The target was a DUF3060 domain-containing protein from Chryseobacterium.

Target sequence: MKIMKKTLALGIILVGINMTCAQTTTKIKTKSAHGKSVQTDKKIEVDGVGNKQTYSSDGGNASVEGVDNVITITGYTGKLEVSGSGNTVYADKVSRIELEGSNNRVFYKTSPTKSGKAEISSTGVGNSAVKK

Starting minibinder sequence: SEEDDEKLYEKIIELRRALIKLMQTLQLIIKKYISDKEEKKKVARISKEIVLKFLEENAKKIIPKTEEQLEYYEIHVGFLRNFIKIEFNQIIDA

Computed backbone of the complex, before any changes:
Amino acid sequence: MKIMKKTLALGIILVGINMTCAQTTTKIKTKSAHGKSVQTDKKIEVDGVGNKQTYSSDGGNASVEGVDNVITITGYTGKLEVSGSGNTVYADKVSRIELEGSNNRVFYKTSPTKSGKAEISSTGVGNSAVKK
Amino acid sequence: SEEDDEKLYEKIIELRRALIKLMQTLQLIIKKYISDKEEKKKVARISKEIVLKFLEENAKKIIPKTEEQLEYYEIHVGFLRNFIKIEFNQIIDA
Repeated sequence: MKIMKKTLALGIILVGINMTCAQTTTKIKTKSAHGKSVQTDKKIEVDGVGNKQTYSSDGGNASVEGVDNVITITGYTGKLEVSGSGNTVYADKVSRIELEGSNNRVFYKTSPTKSGKAEISSTGVGNSAVKK
Repeated sequence: SEEDDEKLYEKIIELRRALIKLMQTLQLIIKKYISDKEEKKKVARISKEIVLKFLEENAKKIIPKTEEQLEYYEIHVGFLRNFIKIEFNQIIDA
């Protein structure tokens, strides 16, 4: 719908993304009682409790914060950050994983590093990142 | 009400972050500094009470003023309350 261009331009001003070149940037914004999530061409940010969401990443970064979120990210993620408690992230290809908090779990399939394993940094108790 | 929404949202996020840090500290004490299984269970019961009290005392200072704010508040505080119980009951019931 061509009329939506003006509405998207107002949204882009708030987040600083120009939609006239749709091939370079995609904006997704979700707000609900369970939290707020935003995706741009370069990042995915999830904040909340009990969210179950799926995203496709093409090389950007991702951040998941909160409690009991279950997030699936297909494609390639550069850096995946997970903080809070009881969060689970299913990823495909990821370069670096950073975990903070309690009982956060990441499952990933591959990594572009020489070893084929993501670089992992973990702070807290009971966090894990496992290649599957 | 955009400013009011952001203030409520920020207060709940701040509460969640503080609660998680308190839980992390107590979970670390139980896991690494208590070797006796029955003592772990006793400390976990006390820890559960401490964290639940922290949640309820701080959550009541946050006052929702709209139906949208109330729904957000109830869902987030409810998830935190349930999550505290799940985490410590795993030790208590082990």

All structures and binding outcomes described here were predicted computationally, not measured.

## Step 1: His76

The starting design served as the first baseline. In its third helix, histidine 76 was changed to aspartate. The histidine had hydrogen-bonded to the backbone of target Ala33 and rested against Gly48 and Val49. The modelled interface deteriorated sharply, leaving no reliable binding pose. Aspartate was probably too short, and too costly to bury, to replace a ring that combined packing with hydrogen bonding.

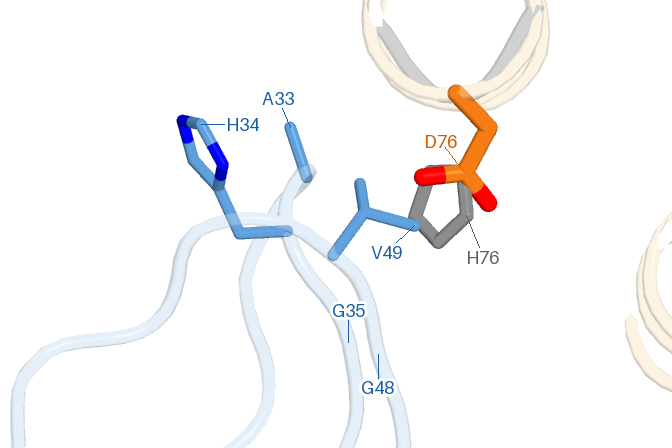
Histidine 76 to aspartate, overlaid on the baseline pose near target Ala33, Gly48 and Val49, with the old side chain gray, the new one orange and target residues blue. Each close-up shows one of several predicted models, with close polar atoms joined by dashes; some don't hold up in repeat predictions, and the text doesn't count them.

## Step 2: Arg16

In the binder's first helix, arginine 16 was changed to tyrosine. The arginine had formed salt bridges with target Asp47 and Glu65 while lying against Gly66 and Val67. A large deterioration followed, and the binder could not be placed with confidence. An uncharged ring presumably could not satisfy this acidic patch.

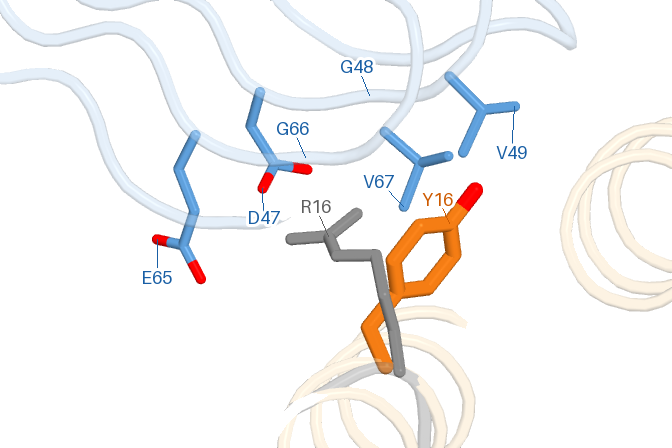
Arginine 16 to tyrosine, overlaid on the baseline pose near target Asp47, Glu65 and Val67.

## Step 3: Tyr72

Tyrosine 72, a third-helix residue in contact with target Ala33, was changed to glutamine. The modelled interface deteriorated severely, and no credible complex emerged. The broad aromatic ring may have covered the small alanine in a way that a flexible, polar amide could not.

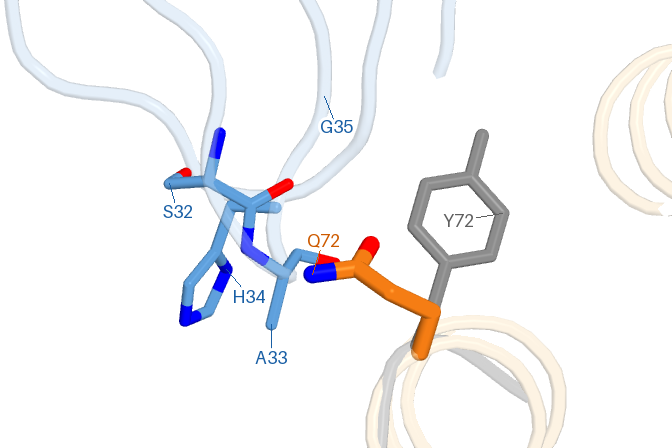
Tyrosine 72 to glutamine, superimposed on the baseline pose beside target Ser32 through Gly35.

## Step 4: Glu71

The neighbouring glutamate 71, which also touched target Ala33, was changed to valine. The deterioration was large, leaving the binder's position uncertain. The original contact hardly explained so strong an effect, although valine's branching near the backbone may have suited the helix poorly.

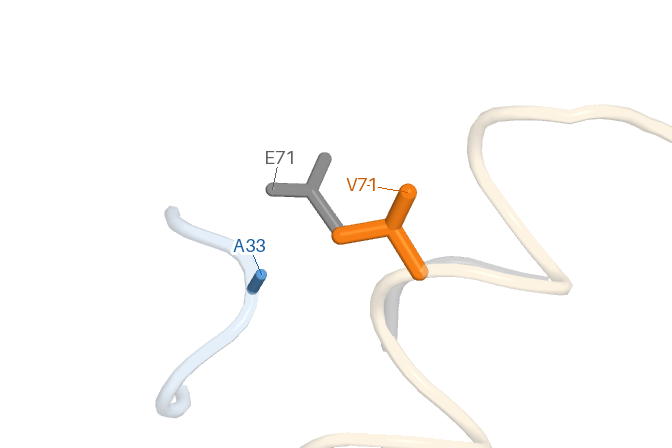
Glutamate 71 to valine, overlaid on the baseline pose beside target Ala33.

## Step 5: Phe79

Phenylalanine 79, in the third helix, was changed to leucine. Its ring had sat against target His34, Val49, Gly50 and Asp68. The modelled interface deteriorated greatly and yielded no dependable pose. Leucine's particular shape may have fitted badly in this baseline, but one substitution could not establish a need for an aromatic ring.

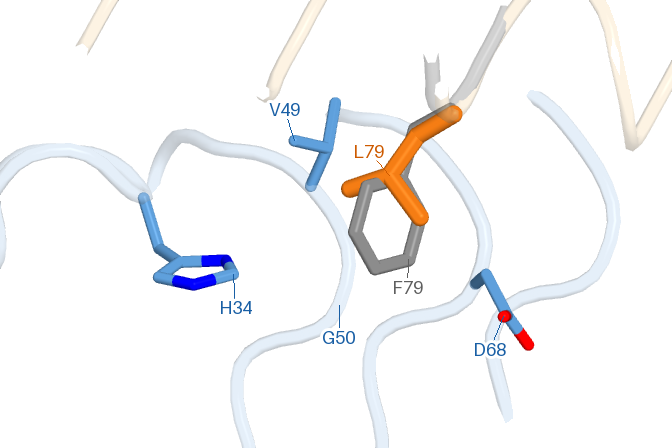
Phenylalanine 79 to leucine, overlaid on the baseline pose among target His34, Val49, Gly50 and Asp68.

## Step 6: Ile13

Isoleucine 13, which lay against target Asp47 from the first helix, was changed to lysine. The modelled interface improved, and this variant became the baseline. Lys13 still packed against Asp47, while binder Gln24 lost its hydrogen bond to the backbone of target Gly101. Although the lysine formed no salt bridge, its positive charge probably suited the acidic surroundings better than a hydrocarbon side chain.

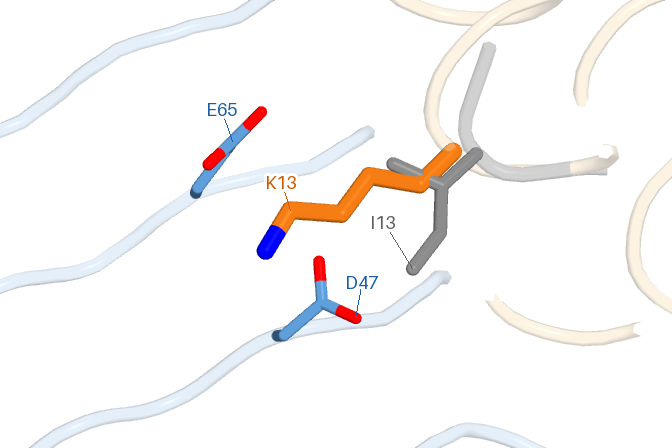
Isoleucine 13 to lysine, with target Asp47 and Glu65.

## Step 7: Glu87

In the third helix, glutamate 87 was changed to asparagine. The glutamate had hydrogen-bonded to target Asn103. The modelled interface was about as good as before, and the change was not kept. Asn87 preserved the bond, although binder Lys31 lost contact with target Val125. Hydrogen bonding therefore seemed to matter more here than negative charge.

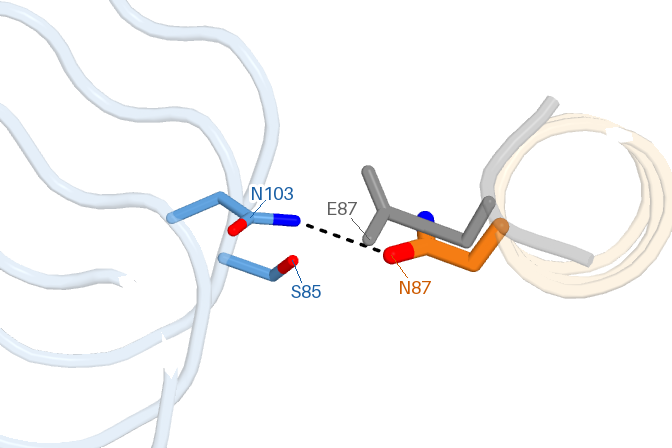
Glutamate 87 to asparagine, with target Ser85 and Asn103.

## Step 8: Leu80

Leucine 80, a third-helix residue that only grazed target Val67, was changed to serine. The modelled interface deteriorated sharply, with no trustworthy placement of the binder. So marginal a contact did not account for this. A bulky, largely nonpolar residue may have been needed to support the binder's own helical packing.

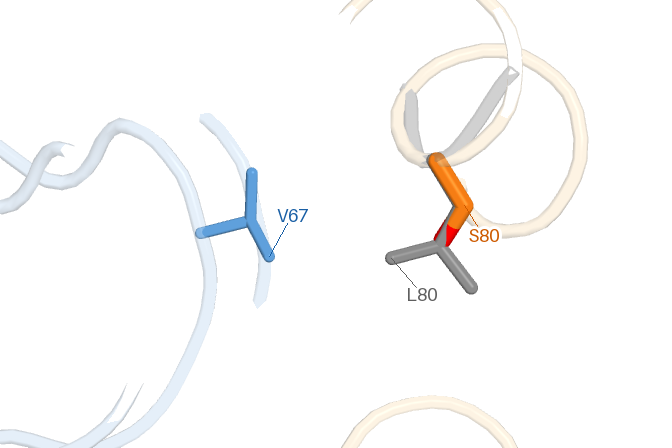
Leucine 80 to serine, superimposed on the baseline pose beside target Val67.

## Step 9: Arg16

Binder arginine 16, the salt-bridge partner of target Asp47 and Glu65, was changed to lysine. The result was a severe deterioration and an unresolved binding mode. Positive charge alone was apparently insufficient, perhaps because lysine's amine could not span the acidic residues as arginine's broad guanidinium group had.

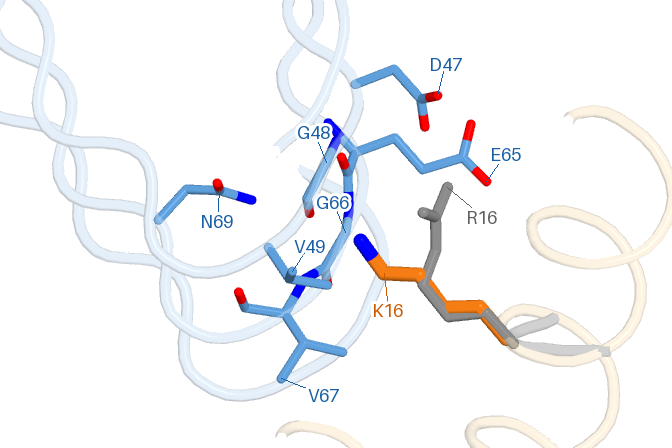
Arginine 16 to lysine, overlaid on the baseline pose near target Asp47, Glu65 and Val67.

## Step 10: Tyr9

Tyrosine 9, in the first helix, was changed to aspartate. Its ring had leaned on target Lys31. The modelled interface held roughly level, so the baseline stood. Asp9 sat near the like-charged target Asp47, binder Lys13 gained a salt bridge to that same residue, and the binder's own Lys31 lost contact with target Val125. These gains and losses may have cancelled.

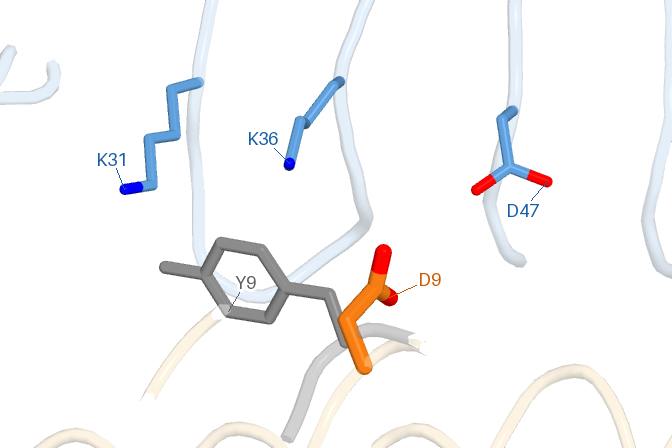
Tyrosine 9 to aspartate, with target Lys31, Lys36 and Asp47.

## Step 11: His76

Binder histidine 76, which bonded to the backbone of target Ala33 and covered Gly48 and Val49, was changed to phenylalanine. The modelled interface deteriorated greatly, and no convincing arrangement was found. Phenylalanine retained a flat ring but lacked nitrogen atoms, suggesting that the backbone hydrogen bond was important.

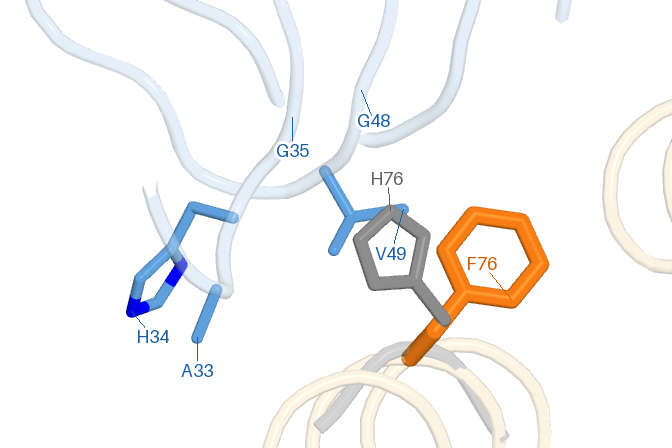
Histidine 76 to phenylalanine, overlaid on the baseline pose near target Ala33, Gly48 and Val49.

## Step 12: Arg16

Binder arginine 16 was next changed to leucine. Besides pairing with target Asp47 and Glu65, it had packed along Gly66 and Val67. The modelled interface deteriorated steeply, and the pose became unreliable. Together with the tyrosine and lysine variants, this implied that the site required arginine's combination of charge, reach and hydrogen-bonding geometry.

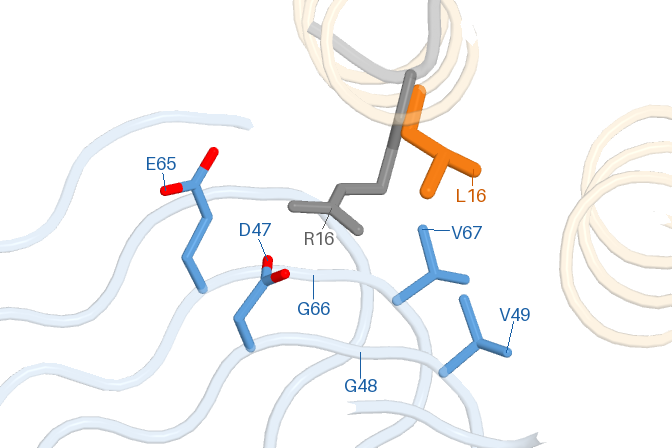
Arginine 16 to leucine, superimposed on the baseline pose near target Asp47, Glu65, Gly66 and Val67.

## Step 13: His76

Binder histidine 76, seated against target Ala33, Gly48 and Val49, was changed to arginine. A large deterioration left no well-defined complex. Arginine can donate hydrogen bonds, but was probably too long for this site. With acidic, nonpolar and basic replacements all faring poorly, the compact polar ring appeared hard to imitate.

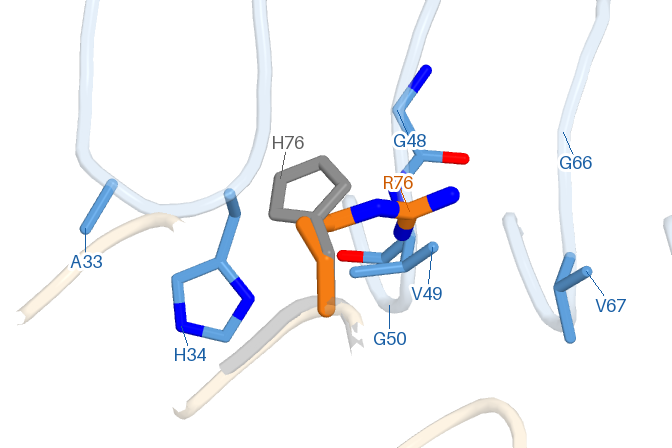
Histidine 76 to arginine, overlaid on the baseline pose near target Ala33, His34, Val49 and Val67.

## Step 14: Arg17

Arginine 17, which formed a salt bridge from the first helix to target Glu65, was changed to valine. The modelled interface deteriorated, though less than with the changes at position 16. Val17 scarcely reached Glu65. The lost salt bridge may have contributed, as may valine's short, branched shape and weak preference for helices.

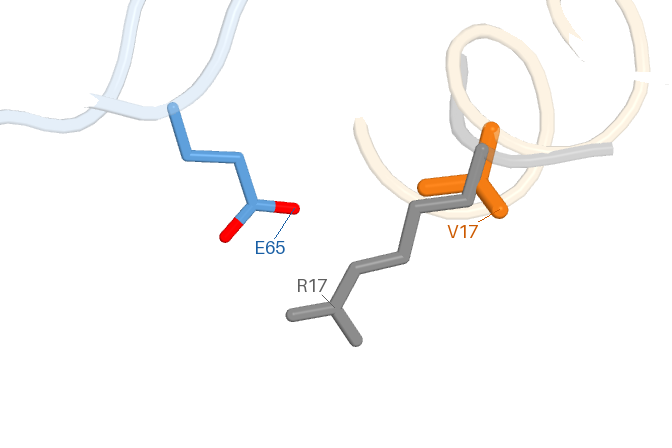
Arginine 17 to valine, with target Glu65.

## Step 15: Gln24

Further along the first helix, glutamine 24 was changed to valine. In the baseline, it rested against target Gly101. The modelled interface improved greatly, and the change was carried forward alongside Lys13. Val24 contacted target Gly101, Ser102 and Gly124, while binder Glu87 gained a hydrogen bond to Ser102. Glycines leave the backbone accessible, so a compact nonpolar group probably fitted these loops better than a glutamine that no longer hydrogen-bonded there.

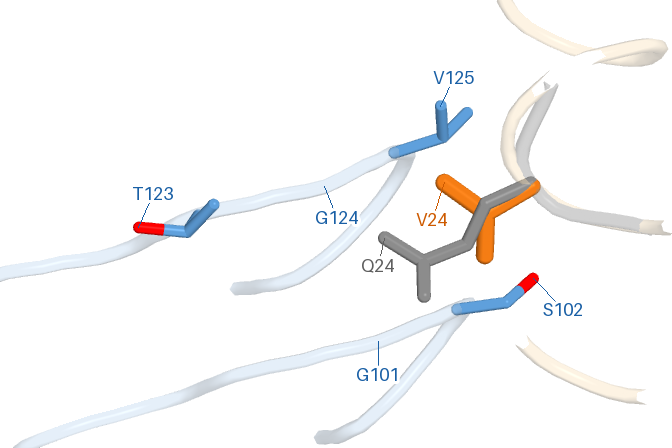
Glutamine 24 to valine, with target Gly101, Ser102 and Gly124.

## Step 16: Phe83

Phenylalanine 83, in the third helix, was changed to arginine. The ring had covered target Val67, Ser85 and Gly86. This improved the modelled interface, and Arg83 joined the baseline. It gave up Gly86 but kept the other contacts and added a salt bridge to target Asp68. Binder His76 gained a hydrogen bond to the backbone of target His34, and binder Glu87 now bonded to Ser85 and packed against Asn103 on the target. Arginine's stem likely replaced much of the ring's packing while its tip engaged the nearby charge.

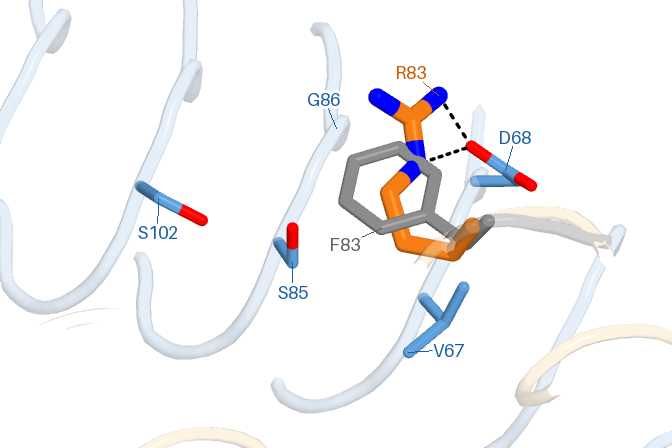
Phenylalanine 83 to arginine, with target Val67, Asp68, Ser85 and Gly86.

## Step 17: Phe79

Binder phenylalanine 79, lying against target His34, Val49, Gly50 and Asp68, was changed to valine. The modelled interface neither improved nor deteriorated appreciably, and phenylalanine was retained. Val79 touched target Val49, Val67 and Asp68, while binder His76 lost contact with Gly48. The contrast with leucine could have reflected valine's shape or a more tolerant baseline, since the variants were made in different backgrounds.

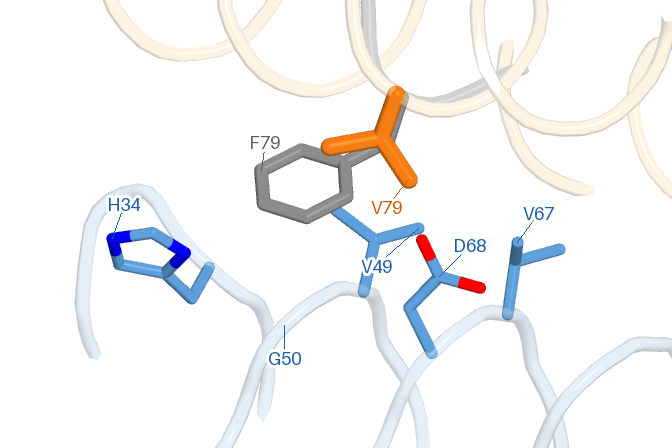
Phenylalanine 79 to valine, with target His34, Val49, Val67 and Asp68.

## Step 18: Leu80

Binder leucine 80, by now packed against target Val67, was changed to tyrosine. The modelled interface remained comparable, and the change was not adopted. Tyr80 reached target Val49 as well as Val67, and binder Arg16 gained packing against Glu65. However, binder Tyr9 left target Lys31, and binder His76 lost its bond to the His34 backbone. Given the serine result, this position seemed to need bulk more than one specific shape.

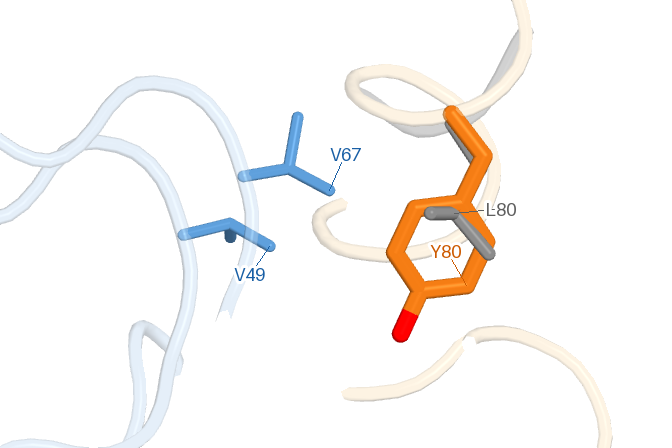
Leucine 80 to tyrosine, with target Val49 and Val67.

## Step 19: Arg17

Binder arginine 17, still paired with target Glu65, was changed to methionine. The quality of the modelled interface was essentially unchanged, and arginine stayed. Met17 only brushed Glu65, and binder His76 lost its bond to target His34, but binder Lys13 formed a salt bridge to Glu65. That compensation, methionine's greater affinity for helical structure or the newer baseline might explain why it fared better than valine.

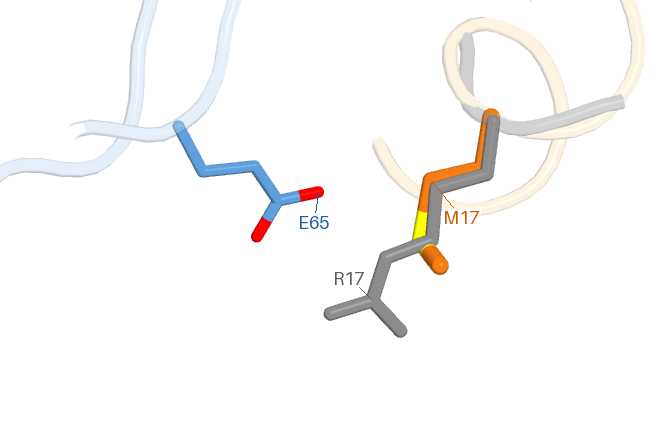
Arginine 17 to methionine, with target Glu65.

## What the predictions favored

The best design combined isoleucine 13 to lysine, glutamine 24 to valine and phenylalanine 83 to arginine. Its interface was confidently predicted and greatly improved over the start.

Final sequence: SEEDDEKLYEKIKELRRALIKLMVTLQLIIKKYISDKEEKKKVARISKEIVLKFLEENAKKIIPKTEEQLEYYEIHVGFLRNRIKIEFNQIIDA

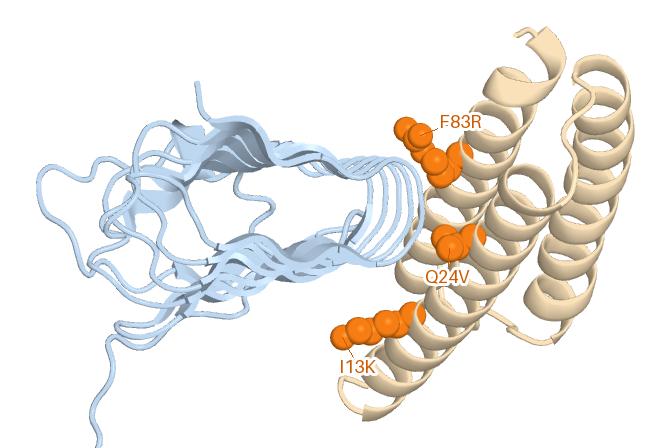
The final complex, with the target pale blue, the binder pale orange and the changed side chains as orange spheres.

Along the binder's first helix, the predictions favored positive charge facing target Asp47 and Glu65: specifically arginine at 16, lysine over isoleucine at 13, and a long side chain, arginine or methionine, at 17. At position 24, they preferred a compact valine against the loops bearing target Gly101 and Gly124.

Along the third helix, they favored histidine at 76 for bonding to the target backbone at Ala33 and His34, with binder Glu71 and Tyr72 retained beside Ala33. Position 79 accepted phenylalanine or, in the later baseline, valine, and position 80 accepted leucine or tyrosine. Arginine at 83 complemented target Asp68, while either glutamate or asparagine at 87 supplied a hydrogen bond to target Asn103.

The predictions disfavored every tested replacement of binder Arg16 or His76, as well as valine at 17 or 71, glutamine at 72 and serine at 80. Even apparently conservative changes, such as arginine 16 to lysine or phenylalanine 79 to leucine, carried a large predicted cost.